# Antibody Fv changes against a BON domain-containing protein

The target was a BON domain-containing protein from a Gammaproteobacteria bacterium.

Target sequence: MVGSEGRTIGEYTDDRGIHTIVKVRLIKEASILARRINVDVHKGVVTLYGRVRSESERRRAKELVVTVKGVTTVEDRLLVRP

Starting Fv, with heavy (HC) and light (LC) chains each numbered sequentially: VH: EVKLHQSGAELVNPGASVKISCKAPGYILLIDPVEWVKQRPGHGLEWIGEILALIGSTNYNEKFKDKATFTADTSSNTAYMQLSSLTSDDSAVYYCAKDGSGYWGQGTTVTVSS VL: DIELTQSPSSMYASLGERVTITCKASQDIYGFVNWFQQKPGKSPKTLIYHTDRLQDGVPSRFSGSGSGQDYSLIISSLEFEDMGIYYCLQTLTLPLTFGGGTKLELK

Predicted starting complex, target first:
């Protein structure tokens, strides 16, 4: 029952919490056009899909996601298209 | 389970405006793009545009840029679409959807009287 | 704008039949296609996103495939509740655009 979980610091490691943190970090990163990046989270596996403008943007997106508490794996389905 | 809740049906006169709301109690809707879609018989489905409220960013389909205006209230987790200068061509069912992929609102029927 | 052409526009099928619905894009969309179902009087329900990823809660008889300009939604064994209208949607470029729909009716 997802909605019954606590809301203290450190309790946002479930999939919904991971999704929120990932989305916010991508949106705040000035070098990433995050509107075009979609995020799925399932049992700590984060899938990134959508478009990035360069390989460096792709790398930066993955770097940000891997640092999020609770992420076990990052599946990269991003298309690099300037 | 996440569900998007839209405001109720509207019956309005030509030339008027309407404002449709979309929210998802218990879910942070506005960290993802909220898509707006028009559906009417014979015209299929048309993407009106989107708003990503966290950064205040909007994208409009060129067809609708003079018709629709997107806003959001982050404190109430609610997205809005205002339709202006209504004509009979604006009679349709309007949907909001989260990022276009998983969760759709129940639709809001707008009927523009003659 | 990217055009999506669905085929067929309508079809009849029997319970248990394998059903294939196609969506052809006017240009390569690199797998950026979603499929959704709409039953009369109901809101749309997403079935498949990004070519072949099954949405949570959708039965495994639904699948998707394709590449380039050509994509398919497949129902491996039709059930009574699968009747309705099916749409594809491209998500590669703005404006987002929809196929014209495929009405699926029980024979």
């Amino acid at each position: 029952m997802v909605g019954s979980e606590g809301r203290t610091i450190g309790e946002y490691t479930d999939d919904r919490g991971i999704h929120t943190i990932v989305k916010v970090r991508l949106i705040k990163e000035a070098s990433i056009l995050a509107r075009r990046i979609n995020v799925d989270v399932h049992k700590g596996v984060v899938t990134l899909y959508g478009r990035v403008r360069s390989e460096s943007e792709r790398r930066r997106a993955k770097e940000l996601v891997v640092t999020v508490k609770g992420v076990t794996t990052v599946e990269d389905r991003l298309l690099v298209r300037p | 389970e996440v569900k998007l809740h839209q405001s109720g049906a509207e019956l309005v006169n030509p030339g008027a405006s309407v404002k449709i709301s979309c929210k998802a109690p218990g879910y942070i809707l506005l960290i993802d793009p909220v898509e707006w879609v028009k559906q009417r018989p014979g015209h299929g489905l048309e993407w009106i545009g989107e708003i990503l409220a966290l950064i205040g960013s909007t994208n409009y389909n060129e067809k609708f840029k003079d018709k629709a205006t997107f806003t959001a209230d982050t404190s109430s987790n609610t997205a809005y679409m205002q339709l202006s200068s209504l004509t009979s061509d604006d009679s349709a069912v309007y949907y909001c959807a989260k990022d276009g992929s998983g969760y759709w609102g129940q639709g809001t029927t707008v009927t523009v009287s003659s | 704008d990217i055009e999506l052409t669905q085929s067929p526009s309508s079809m009849y099928a029997s319970l248990g039949e394998r059903v294939t619905i196609t969506c052809k894009a006017s240009q390569d969309i690199y797998g950026f296609v979603n499929w959704f179902q709409q039953k009369p009087g109901k809101s749309p329900k997403t079935l498949i996103y990004h070519t072949d990823r099954l949405q949570d809660g959708v039965p495994s008889r639904f699948s998707g495939s394709g590449s380039g300009q050509d994509y398919s939604l497949i129902i491996s064994s039709l059930e009574f509740e699968d009747m309705g209208i099916y749409y594809c949607l491209q998500t590669l470029t703005l404006p987002l655009t929809f196929g014209g729909g495929t009405k699926l009716e029980l024979k």

All structures and binding changes here were predicted by computer, not measured.

## Leucine in place of HC Ile55, isoleucine in place of LC Phe32

These changes were predicted to make a far looser binder than the starting design. HC Ile55 had rested against target Ile27, and the ring of LC Phe32 against target Gly50 and Leu79. Both replacements were hydrophobic but differently shaped, which may have spoiled the fit. The mutant could not be placed reliably, so its contacts offered no explanation.

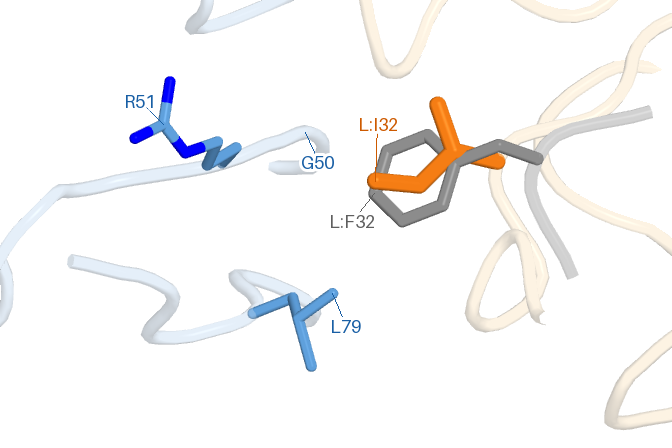
Isoleucine (orange) in place of LC Phe32 (gray), with target Gly50, Arg51 and Leu79 (blue). Here and below, any dashes link polar atoms that lie close in one sampled model; the description keeps to bonds found in a majority of the models.

## Leucine in place of HC Ile31, asparagine in place of HC Asp32, lysine in place of LC Arg53

This mutant was predicted to bind worse than the starting design. HC Leu31 still packed against target Thr20 and Lys23, but neutral HC Asn32 gave up the salt bridge to Lys23. LC Lys53 lost arginine's salt bridges to target Asp40 and Glu75 and its hydrogen bond to Thr47, while staying near the like-charged Arg77. Positive charge alone apparently could not replace arginine's broad guanidinium group.

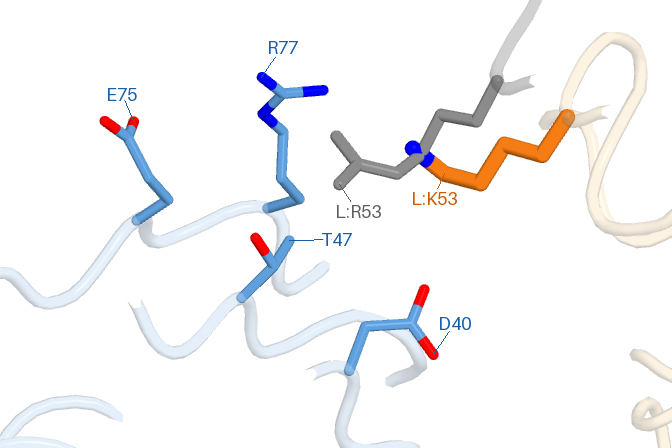
Lysine in place of LC Arg53, with target Asp40, Thr47, Glu75 and Arg77.

## Threonine in place of LC Phe32, tyrosine in place of LC Arg53

The predicted bond with the target was far weaker than in the starting design, and no dependable pose emerged. Threonine offered little surface to cover target Gly50 and Leu79, and tyrosine had no charge to pair with target Asp40 and Glu75. Either could have been responsible.

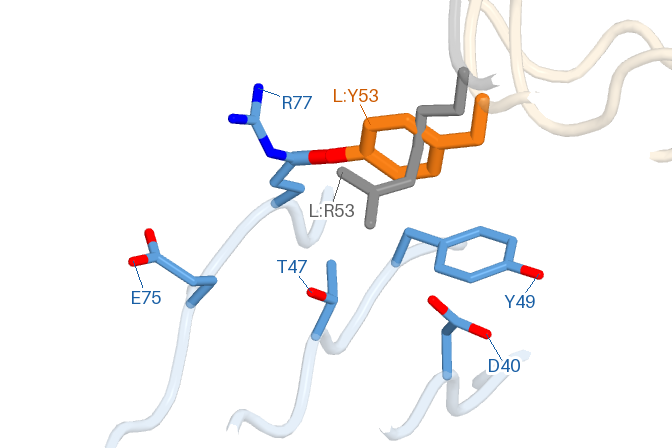
Tyrosine in place of LC Arg53, with target Asp40, Thr47, Tyr49, Glu75 and Arg77.

## Glutamate in place of HC Asp32, serine in place of HC Leu52, leucine in place of LC Tyr30

After these changes, predicted affinity was much lower, with no trustworthy pose to inspect. Glutamate lengthened the acid that had paired with target Lys23, and serine removed hydrophobic bulk from beside target Ile27. Leucine lacked the hydroxyl of LC Tyr30, which had hydrogen-bonded to target Arg81 while packing against Leu79. The starting design remained the best so far.

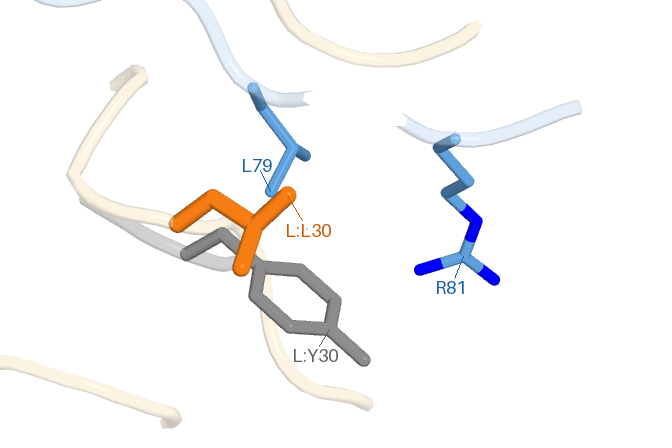
Leucine in place of LC Tyr30, overlaid on the earlier design's pose, with target Leu79 and Arg81.

## Asparagine in place of HC Pro33, methionine in place of HC Leu54, glycine in place of HC Asp99

The model said these changes strengthened the interface. HC Asn33 hydrogen-bonded to the backbone of target Arg35, where proline had made no lasting contact. HC Met54 kept the packing against target Ile27, and HC Gly99 only grazed target Asn38. Elsewhere, backbone hydrogen bonds linked HC Glu1 to target Arg16 and HC Ser101 to target Tyr49. The asparagine was a plausible contributor, though never tested alone. All three changes were carried forward.

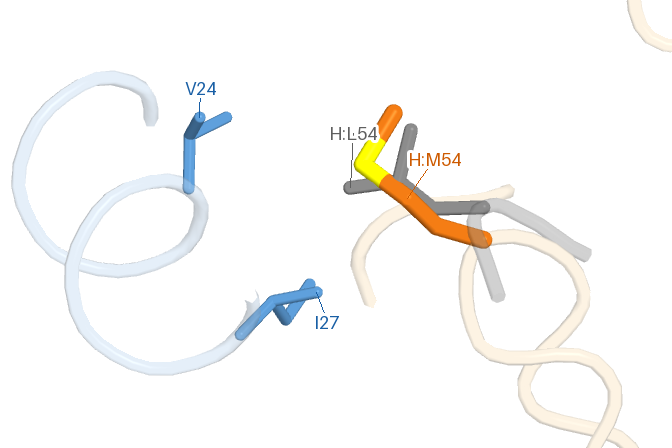
Methionine in place of HC Leu54, with target Val24 and Ile27.

## Aspartate in place of HC Asn59, leucine in place of LC Phe32, asparagine in place of LC Thr93

This combination was expected to make a looser binder than the best design so far. HC Asp59 gained a salt bridge to target Arg35, and LC Asn93 a hydrogen bond to target Arg51. However, LC Leu32 reached only target Gly50, whereas phenylalanine had also covered Arg51 and Leu79, and HC Tyr27 lost its packing against target Arg16 and His19. The lost packing may have outweighed the polar gains.

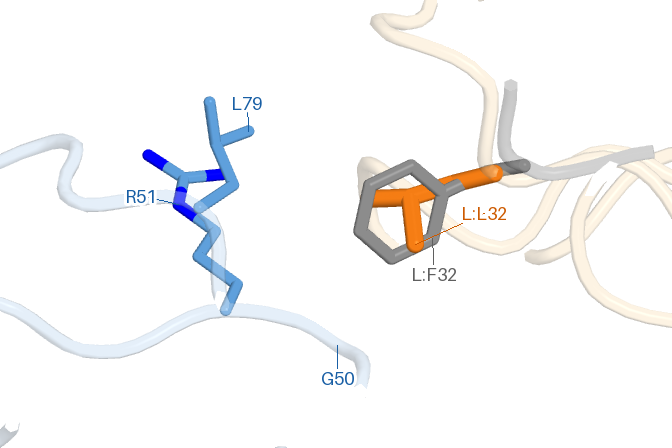
Leucine in place of LC Phe32, with target Gly50, Arg51 and Leu79.

## Glutamate in place of HC Asn33, asparagine in place of HC Leu52, arginine in place of HC Ser57

This mutant was predicted to bind far worse, and its position on the target was uncertain. All three sites bordered target Arg35. The changes replaced that residue's backbone hydrogen-bond partner and its hydrophobic neighbor, and added a nearby positive charge that may have repelled it.

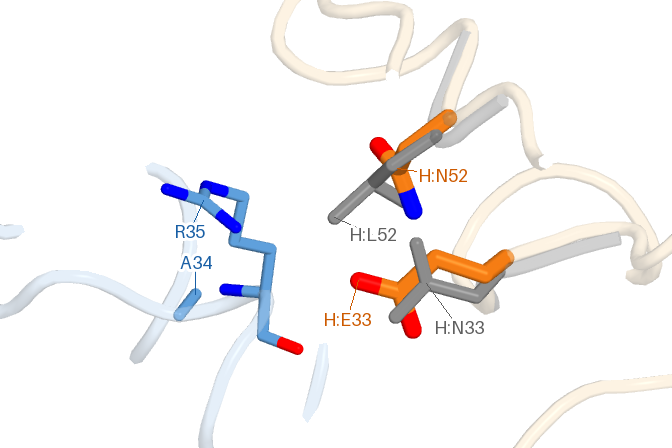
Glutamate in place of HC Asn33 and asparagine in place of HC Leu52, overlaid on the earlier design's pose, with target Ala34 and Arg35.

## Glutamine in place of HC Tyr27, leucine in place of HC Ile31, asparagine in place of LC Phe32

The modelled bond was weaker than in the best design so far. HC Gln27 lost tyrosine's packing against target Arg16 and His19, while HC Leu31 kept target Thr20 but traded Lys23 for Val24. LC Asn32 merely brushed target Gly50 and Leu79, and LC Arg53 lost its salt bridge to target Asp40. Exchanging rings for polar amides probably left too little surface buried.

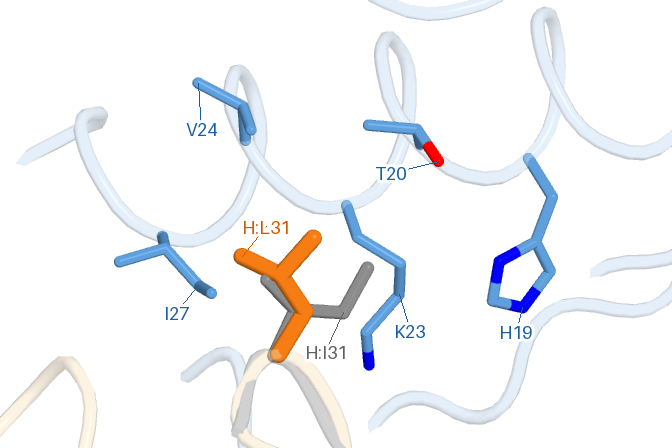
Leucine in place of HC Ile31, with target His19, Thr20, Lys23, Val24 and Ile27.

## Phenylalanine in place of HC Tyr27, leucine in place of LC Phe32

Computed affinity was much lower after these changes. HC Phe27 left target His19 and scarcely reached Arg16, and LC Leu32 again packed only against target Gly50. HC Ile55 also slipped off target Ile27, although HC Glu50 gained a salt bridge to target Arg36. Even conservative changes seemed able to unsettle the wider interface.

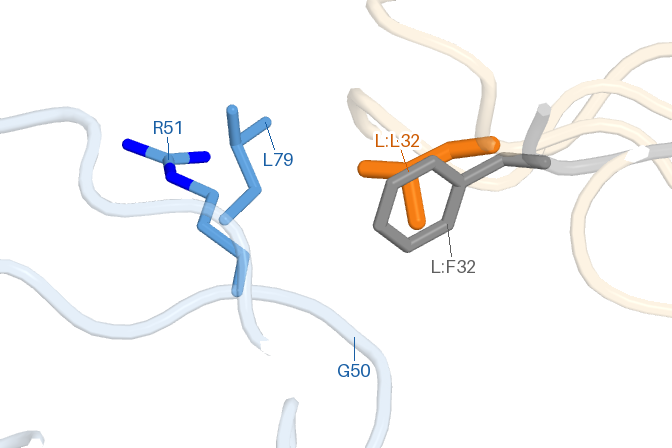
Leucine in place of LC Phe32, with target Gly50, Arg51 and Leu79.

## Arginine in place of HC Gly26, glycine in place of LC Phe32, tyrosine in place of LC Asp52

The model said this combination greatly weakened the interface. None of the new residues held a steady contact. The mutant lost the backbone hydrogen bond from HC Gly26 to target Arg16, all packing at LC position 32, and the salt bridge from LC Asp52 to target Arg77. New HC packing against target Val24, Ile27 and Arg35 apparently could not compensate.

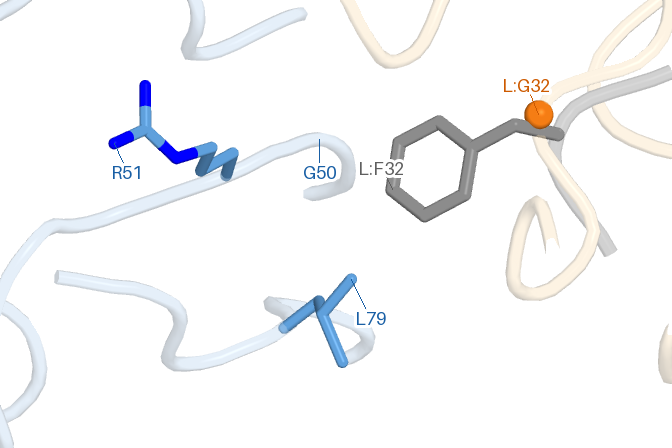
Glycine in place of LC Phe32, with target Gly50, Arg51 and Leu79.

## Asparagine in place of HC Ser101, glutamate in place of LC Thr93

These changes were predicted to make a tighter binder than the best design so far. LC Thr93 had only skimmed target Arg51, but the longer, acidic glutamate formed a salt bridge with target Arg81, against which LC Leu92 now also packed. HC Asn101 lost the backbone hydrogen bond to target Tyr49, lying loosely beside it and Asp40. The contacts pointed to the glutamate, though the effects were not separated. Both changes were kept.

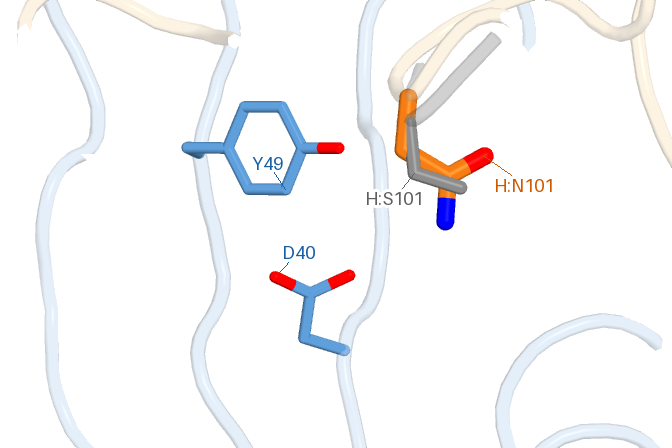
Asparagine in place of HC Ser101, with target Asp40 and Tyr49.

## Aspartate in place of HC Gly56, methionine in place of HC Gly100, threonine in place of HC Asn101

This mutant was expected to bind worse than the best design so far. HC Asp56, like the glycine before it, found no partner. HC Met100 lost glycine's faint contact with target Asn38 and Tyr49, and HC Thr101 only grazed target Tyr49. These small differences explained little, but HC Ile55 also left target Ile27, perhaps because the neighboring glycine had allowed a favorable loop shape.

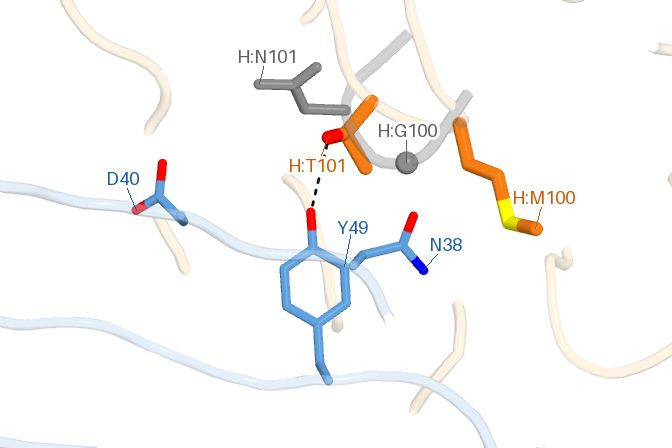
Threonine in place of HC Asn101 and methionine in place of HC Gly100, with target Asn38, Asp40 and Tyr49.

## Proline in place of HC Ile31, aspartate in place of HC Asn33, aspartate in place of LC Tyr30

The predicted bond was weaker than in the best design so far. HC Pro31 touched target Val24 instead of Thr20, Lys23 and Ile27. HC Asp33 lost the hydrogen bond to the backbone of target Arg35, possibly because a carboxylate cannot donate one as an amide can. LC Asp30 still packed against target Leu79, but LC Leu92 lost contact with target Arg81.

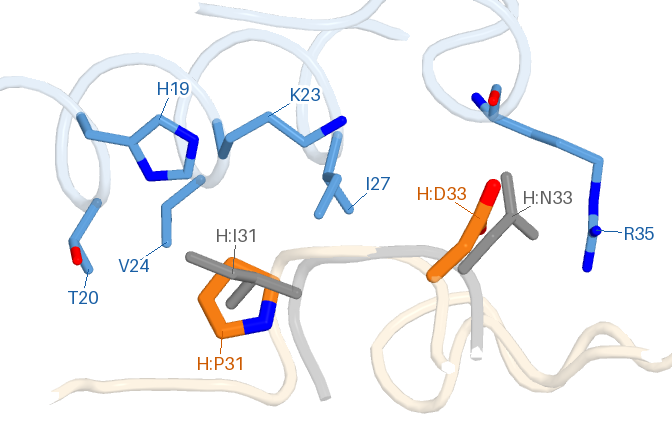
Proline in place of HC Ile31 and aspartate in place of HC Asn33, with target His19, Thr20, Lys23, Val24, Ile27 and Arg35.

## Aspartate in place of HC Ser57, asparagine in place of LC Leu94

After these changes, predicted affinity was higher. Serine had hardly reached target Arg35, whereas HC Asp57 packed against it and formed a salt bridge. HC Asn33 and Glu50 also closed around that arginine, and HC Leu52 packed against target Ile27. LC position 94 made no steady contact before or after, so the aspartate seemed the likelier cause. Both changes were carried forward.

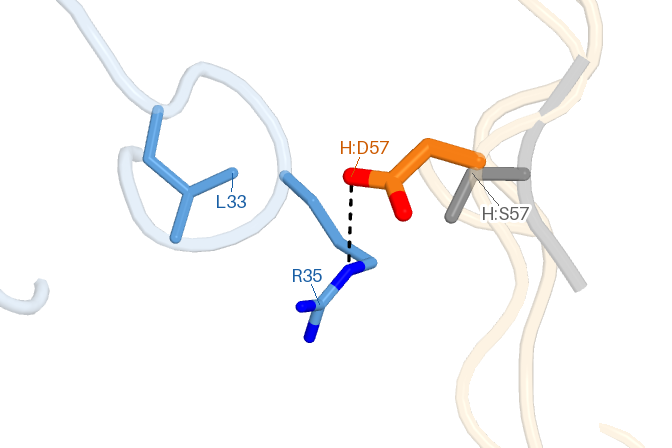
Aspartate in place of HC Ser57, with target Leu33 and Arg35.

## Glutamine in place of HC Tyr27, alanine in place of LC Phe32

The model said this pair weakened the interface. HC Gln27 exchanged marginal contacts with target Arg16 and His19 for an equally faint one with Thr20, and neighboring HC Gly26 lost its backbone hydrogen bond to target Arg16. LC Ala32 lost all packing against target Gly50, Arg51 and Leu79, probably because a methyl group was too short to reach them.

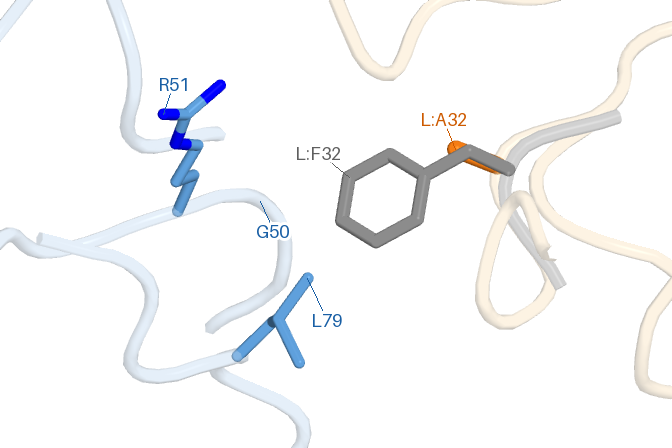
Alanine in place of LC Phe32, with target Gly50, Arg51 and Leu79.

## The final design and what the target wanted

The best design overall carried HC Asn33, Met54, Asp57, Gly99 and Asn101 with LC Glu93 and Asn94. It had a confidently modelled interface and was predicted to bind far better than the starting design.

Final sequence: VH: EVKLHQSGAELVNPGASVKISCKAPGYILLIDNVEWVKQRPGHGLEWIGEILAMIGDTNYNEKFKDKATFTADTSSNTAYMQLSSLTSDDSAVYYCAKGGNGYWGQGTTVTVSS VL: DIELTQSPSSMYASLGERVTITCKASQDIYGFVNWFQQKPGKSPKTLIYHTDRLQDGVPSRFSGSGSGQDYSLIISSLEFEDMGIYYCLQTLENPLTFGGGTKLELK

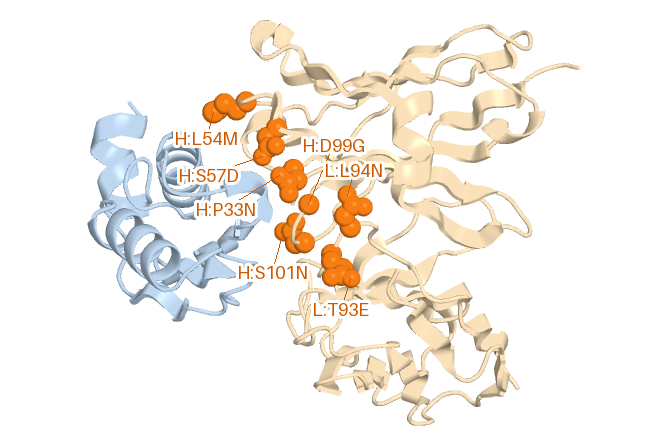
The final complex, with the target pale blue, the binder pale orange and the changed side chains as orange spheres.

The predictions favored acids facing the target's basic residues: HC Asp32 at Lys23, HC Glu50 and Asp57 at Arg35, LC Asp52 at Arg77, and LC Glu93 at Arg81. They also favored arginine at LC position 53, opposite target Asp40, and an amide at HC position 33 to bond with the backbone of target Arg35.

Hydrophobic packing carried much of the rest. HC Ile31, Leu52, Met54 and Ile55 covered the helical target surface around Thr20, Lys23 and Ile27. Aromatic LC Tyr30 and Phe32 covered the target loops at Gly50, Arg51 and Leu79, and LC Tyr49 and His50 lay against the target's own Tyr49.

Every mutant that replaced LC Phe32 was predicted to bind worse, although each carried other changes. With the same caveat, the predictions argued against replacing LC Arg53, HC Tyr27 or the loop glycines tested, adding positive charge beside target Arg35, and giving up established packing for new polar contacts.